The target is a DUF1059 domain-containing protein from a Deltaproteobacteria bacterium.

Target sequence: MEPNNTSPVFAVSCAKCRVILLTTPRITDPELQGMEKHLRLRHPDVRLSRVPALGEILDHYRVTPSQQ

Starting minibinder sequence: SPAEKRAEAQFIARNAVYWVARGRPAVAAEFVKELSKNFGRAAAVEEVRSTKTTLRVTFRGGAVFTVSSRVREGSRAYRRAIRRFVRLFLRAL

This is the structural model for those sequences.
């Protein structure tokens, strides 16, 4: 009937430019590094802290189920 | 839809339990708060606290979820923690 052990996959998109950076069942260090890098390179006006908190990064992203 | 709510709860749970198992319960606490807000479900989560080794989430209605960094990724206890979080989160919606 339905996939059993399938982890739901979510898209992480930038709220400012709408780019979908990644799709993932889980946000780990590589995902966070890519999200931080995108903000620093494409949106320097955000002015992230030198060591940004998760909320500081996530405030600029939308997380949505993939394939809605 | 109920399927979307379950997928959201599963995503939050997987992130939270993963980070606790990595010895980072403060990061797990941030994920619970920030993802609940991102999905528009902040009201379901009444309080989130962490120590060096544990995550504690109090849901609307008073139910409490805890998990320790002693849990190993992929273990039966790890999978059980994810399922318990999902169940409690959905009840609090």
């Amino acid at each position: 009937m339905e996939p059993n052990n399938t982890s739901p996959v979510f898209a992480v998109s930038c709220a400012k430019c709408r780019v979908i950076l990644l799709t993932t069942p889980r946000i780990t260090d590589p995902e966070l590094q890519g999200m931080e890098k995108h903000l620093r390179l494409r949106h320097p006006d955000v002015r992230l802290s030198r060591v940004p908190a998760l909320g500081e990064i996530l405030d600029h992203y939308r997380v949505t189920p993939s394939q809605q | 839809s109920p399927a979307e709510k379950r997928a959201e709860a599963q995503f939050i749970a997987r992130n939270a339990v993963y980070w606790v198992a990595r010895g980072r319960p403060a990061v797990a606490a941030e994920f619970v708060k920030e993802l609940s807000k991102n999905f528009g479900r902040a009201a379901a989560v009444e309080e989130v606290r962490s120590t060096k080794t544990t995550l504690r989430v109090t849901f609307r209605g008073g139910a409490v979820f805890t998990v320790s960094s002693r849990v190993r990724e992929g273990s039966r206890a790890y999978r059980r923690a994810i399922r318990r979080f999902v169940r409690l989160f959905l009840r609090a919606l």

All structures and effects on binding described here are computational predictions, not measurements.

The binder mutation R14→E, in helix 1, is predicted to be helpful. Arginine hydrogen bonds to target S7 and rests against it, and glutamate keeps the hydrogen bond. The contacts alone do not explain the gain, but removing a positive charge near target R26 may contribute. This mutant becomes the parent sequence, the best design so far, on which further mutations are made and judged.

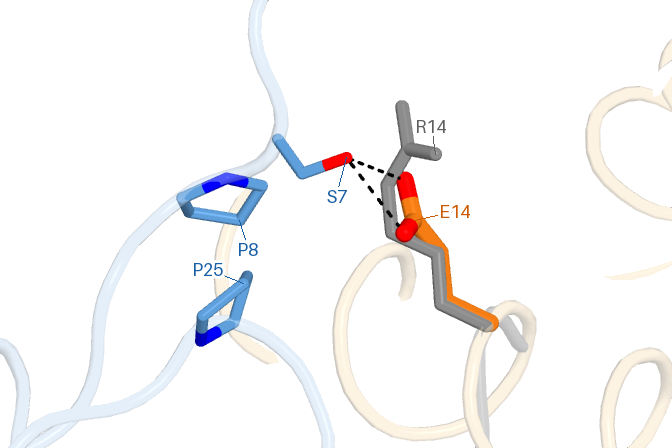
R14→E with target S7, P8 and P25; the old side chain is gray, the new one orange and target residues blue. Dashes in these pictures mark polar contacts in a single prediction; a bond that most other predictions lack is treated as absent in the text.

E4→R, near the start of helix 1, is expected to enhance affinity. Glutamate only grazes target P65, whereas arginine packs against it. The longer side chain probably offers the proline ring more nonpolar surface. R4 joins E14 in the parent sequence.

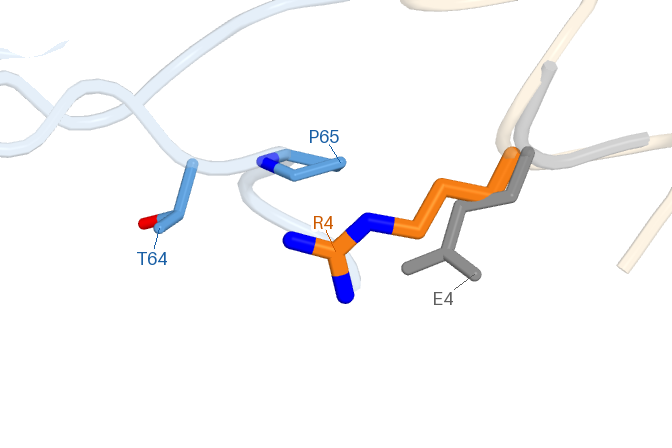
E4→R with target T64 and P65.

The helix 2 mutant F31→Y is a poorer predicted binder than the parent sequence. Phenylalanine lies against target I27, L32 and L54. Tyrosine adds a hydrogen bond to the I27 backbone but loses L32. Binder W19 also loses its own bond to that backbone, and binder E30 loses its hold on target L54. The hydroxyl appears to disturb a well-fitted hydrophobic patch, and the parent keeps F31.

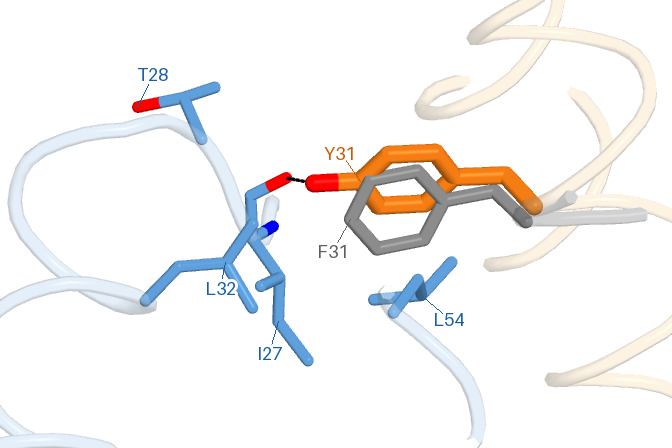
F31→Y with target I27, T28, L32 and L54.

With N15→R in helix 1, the design is predicted to bind much more weakly. Asparagine packs against target R26 and hydrogen bonds to the backbone of target I27. The mutant cannot be placed reliably on the target, so its contacts are unknown. A long, positive side chain may fit poorly this close to the backbone and to R26. N15 is retained.

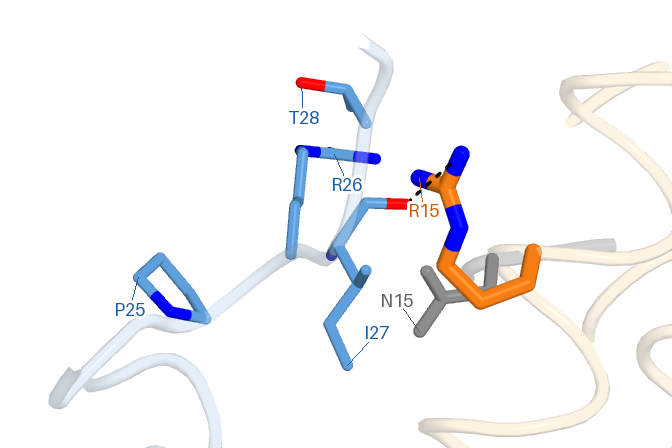
N15→R with target P25, R26, I27 and T28.

N38→S, in helix 2, is expected to reduce affinity. The asparagine hydrogen bonds to the backbone of target Y61 and V63 and packs on V63, while serine makes no lasting contact. Binder E34 gains contact with target L58, and binder F31 loses target L32. Serine is probably too short to reach the target strand, and N38 stays.

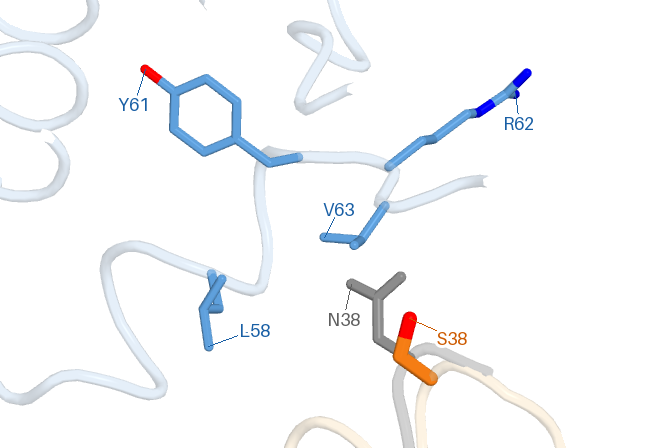
N38→S with target L58, Y61, R62 and V63.

In helix 3, Y78→F is predicted to be harmless, with no clear gain. Either ring only brushes target R26, which suggests that the hydroxyl matters little. A salt bridge appears between binder E14 and R26 without changing the outcome, and the mutation is not carried forward.

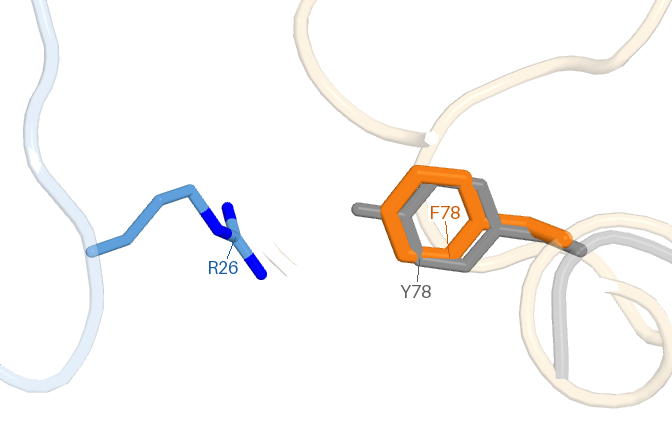
Y78→F with target R26.

The E34→D mutant, altered in helix 2, is expected to be a weaker binder. Glutamate packs against target G55, although it lies near the like charge of target D59. Aspartate avoids that close approach and hydrogen bonds to the G55 backbone, but gives up the packing. The new bond evidently does not make up for the shorter side chain, and E34 remains.

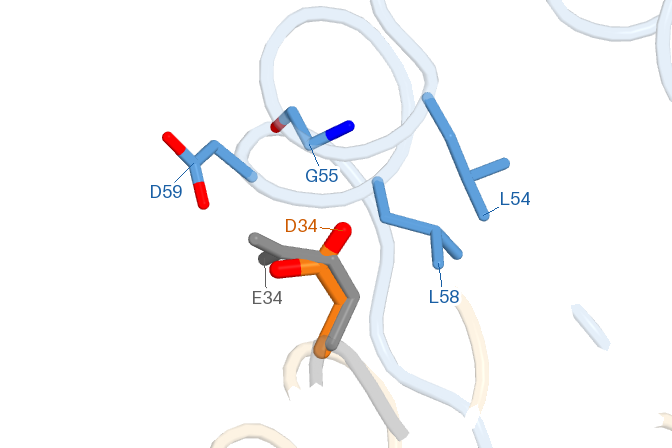
E34→D with target L54, G55, L58 and D59.

F11→W, in helix 1, is expected to leave affinity about the same. Phenylalanine sits among target F10, P25, I27 and V63. Tryptophan keeps all four, reaches target P8 and R26, and hydrogen bonds to the backbone of target T24 and P25. However, binder A7 loses target P8 and binder F31 loses target L32. The site seems to accept a larger ring, with gains and losses balancing, and the parent sequence is unchanged.

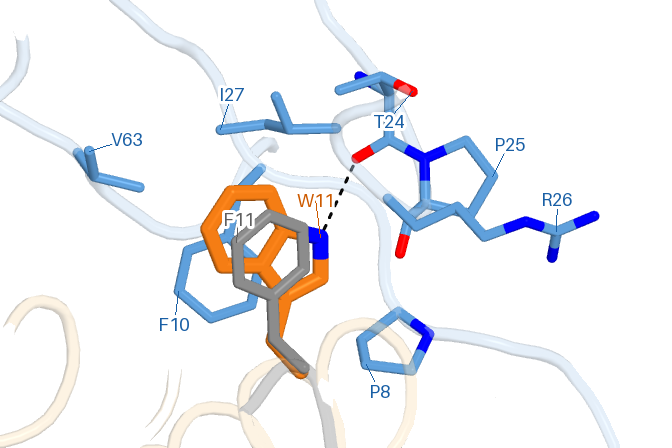
F11→W with target P8, F10, T24, P25, R26, I27 and V63.

N15→V in helix 1 is predicted to be harmful. Valine still packs on target R26, but its nonpolar side chain cannot reproduce the hydrogen bond to the backbone of target I27. Together with the arginine mutant, this suggests that the position needs a compact polar group. The asparagine is kept.

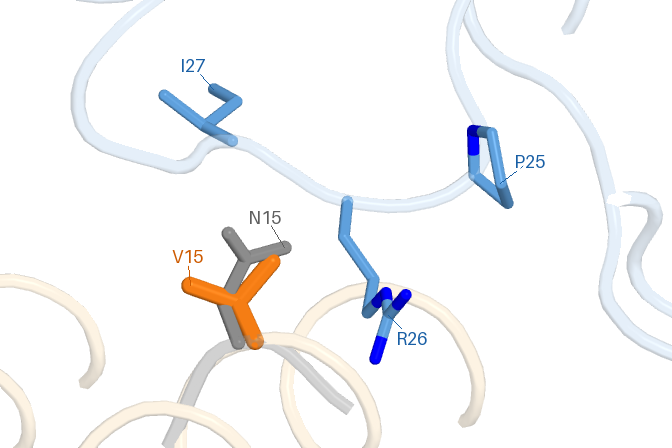
N15→V with target P25, R26 and I27.

Also in helix 1, F11→I gives a poorer predicted binder. Isoleucine keeps target F10 and touches target P8 and P65, but loses P25, I27 and V63. Binder A7 and E8 lose their packing on the target as well, although binder L35 picks up V63. Since tryptophan is tolerated, a broad aromatic ring is probably needed to span this site. F11 stays.

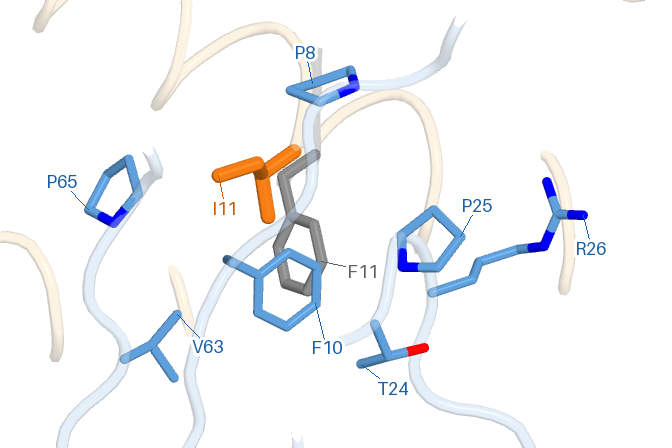
F11→I with target P8, F10, T24, P25, R26, V63 and P65.

The helix 2 mutation E30→L is expected to reduce affinity sharply. Glutamate packs against target L54 and hydrogen bonds to its backbone, whereas leucine keeps only the packing. A carboxylate suits the exposed backbone NH groups at the start of a helix, and covering such a site with a nonpolar group may be costly. The parent retains E30.

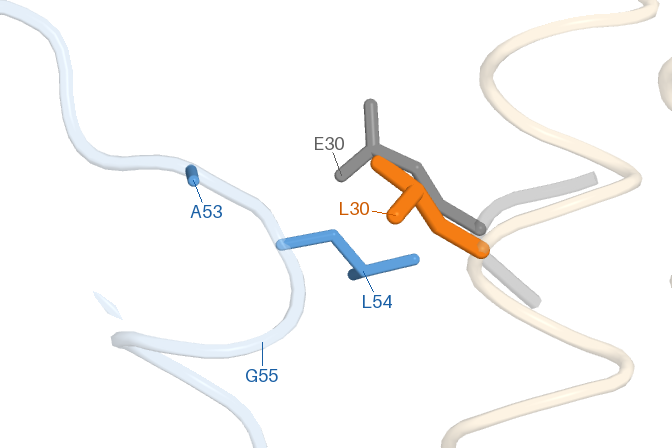
E30→L with target A53, L54 and G55.

R79→N, in helix 3, is predicted to be harmless, though no improvement. Arginine rests against target P3, and asparagine has no persistent contact. This touch near the target's N terminus appears dispensable. The mutation is not adopted.

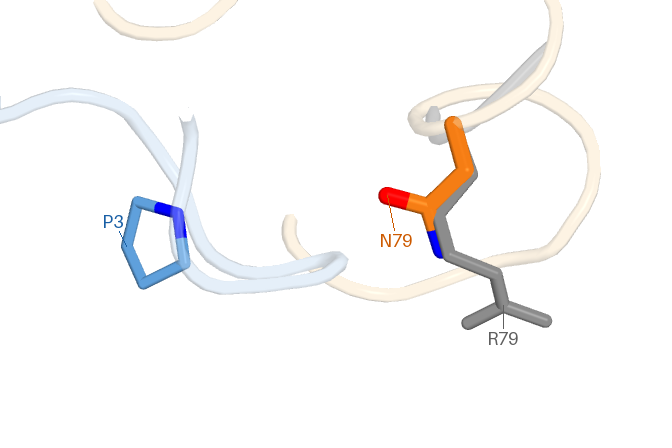
R79→N with target P3.

Back in helix 1, the E14→T mutant is predicted to bind about as tightly as the parent sequence. Threonine gives up the hydrogen bond and packing with target S7 and lies against target R26, which binder F11 now also touches. Neither the S7 bond nor a negative charge seems essential, consistent with the earlier gain coming from removal of arginine. E14 is kept.

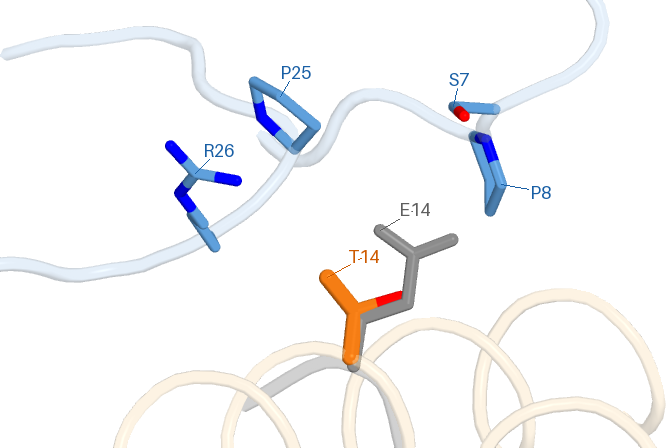
E14→T with target S7, P8, P25 and R26.

With E34→Q in helix 2, the design is expected to be a weaker binder. Glutamine preserves the packing on target G55 and removes the like charge beside target D59, but binder E30 loses its hydrogen bond to the backbone of target L54. Any relief of repulsion is apparently outweighed by other changes, so the glutamate stays.

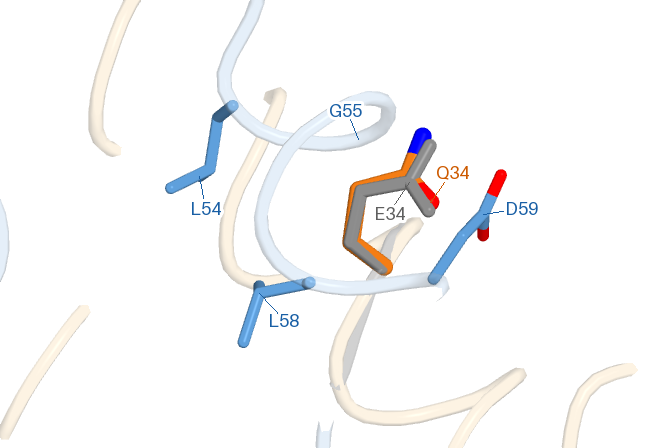
E34→Q with target L54, G55, L58 and D59.

The helix 1 mutant Y18→M is predicted to bind more tightly. Methionine packs against target R26 and T28, as tyrosine does, but the surrounding salt bridges change. Target R26 pairs with binder E14 in place of binder E73, and binder R24 pairs with target D29. The slimmer, flexible side chain may let these charges settle more favorably. The E14 bridge alone is unlikely to explain the gain, since it also forms with Y78→F. M18 enters the parent sequence.

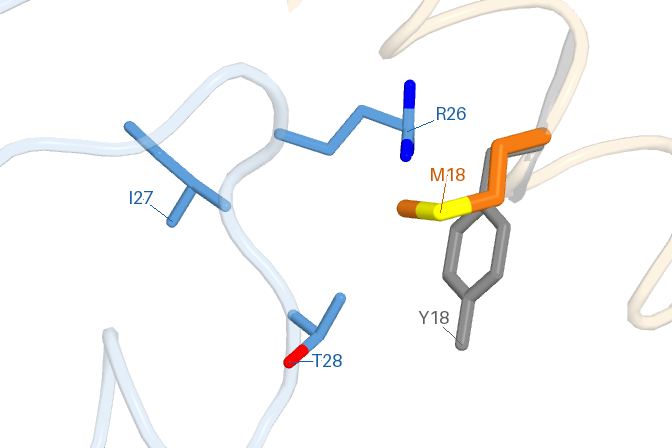
Y18→M with target R26, I27 and T28.

E8→M, in helix 1, is predicted to be harmful. Glutamate packs against target F10, while methionine hardly reaches it despite being more hydrophobic. The reduced contact is a plausible cause, and E8 is retained.

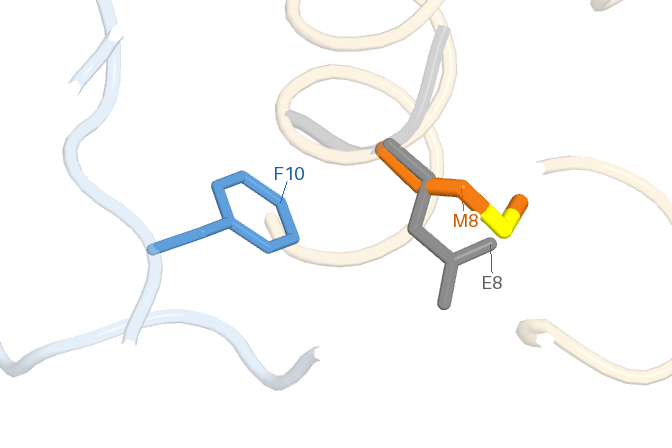
E8→M with target F10.

E34→H in helix 2 is expected to reduce affinity. In the current parent, glutamate packs on target L54 and G55, still close to target D59. Histidine keeps G55 but trades L54 for target L58, and binder F31 loses target L32. The ring may unsettle the neighboring packing, although no single lost contact explains all the mutants at this position. E34 remains.

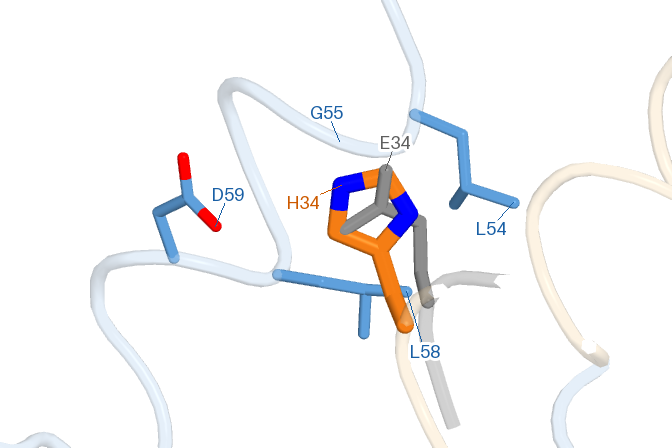
E34→H with target L54, G55, L58 and D59.

The F31→W mutant, also in helix 2, is a much poorer predicted binder. Tryptophan keeps target I27, L32 and L54 and adds L58, but binder E30 no longer packs on L54. As with tyrosine, a larger side chain seems to displace its neighbor, though the contacts do not fully account for so large a drop. F31 is kept.

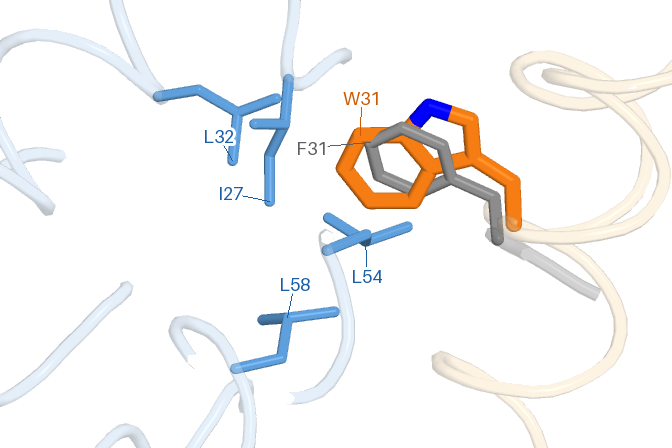
F31→W with target I27, L32, L54 and L58.

The best design overall is E4→R/R14→E/Y18→M. It has a confidently modelled interface and is predicted to bind much more tightly than the starting design.

Final sequence: SPARKRAEAQFIAENAVMWVARGRPAVAAEFVKELSKNFGRAAAVEEVRSTKTTLRVTFRGGAVFTVSSRVREGSRAYRRAIRRFVRLFLRAL

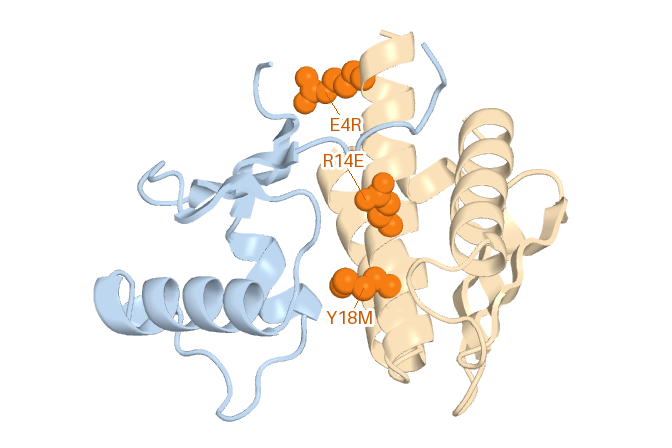
The final complex, with the target pale blue, the binder pale orange and the side chains that differ from the start as orange spheres.

The predictions favor a binder that meets this target with two helices, combining aromatic packing with hydrogen bonds to the target backbone. Binder position 11 needs an aromatic ring, phenylalanine or tryptophan, against target F10, P25, I27 and V63. Position 31 prefers phenylalanine against target I27, L32 and L54, and does not accept an added hydroxyl or more bulk. Asparagines at 15 and 38 suit the backbone of target I27 and of Y61 and V63, respectively. Binder W19 and F39 also contribute contacts but are untested.

Glutamate is favored at binder positions 8, 30 and 34, even with target D59 nearby, although the E30 backbone bond is absent from the final model. Around the edges, the predictions favor arginine at 4 against target P65, methionine at 18 against target R26 and T28, and glutamate or threonine at 14. Positions 78 and 79 tolerate the changes tried. The changes to avoid are arginine at 14 or 15 near target R26, nonpolar replacements at 8, 15 or 30, and smaller side chains at 11, 34 or 38. Extra contacts alone do not make a better predicted binder, particularly when they cost a neighboring residue its own.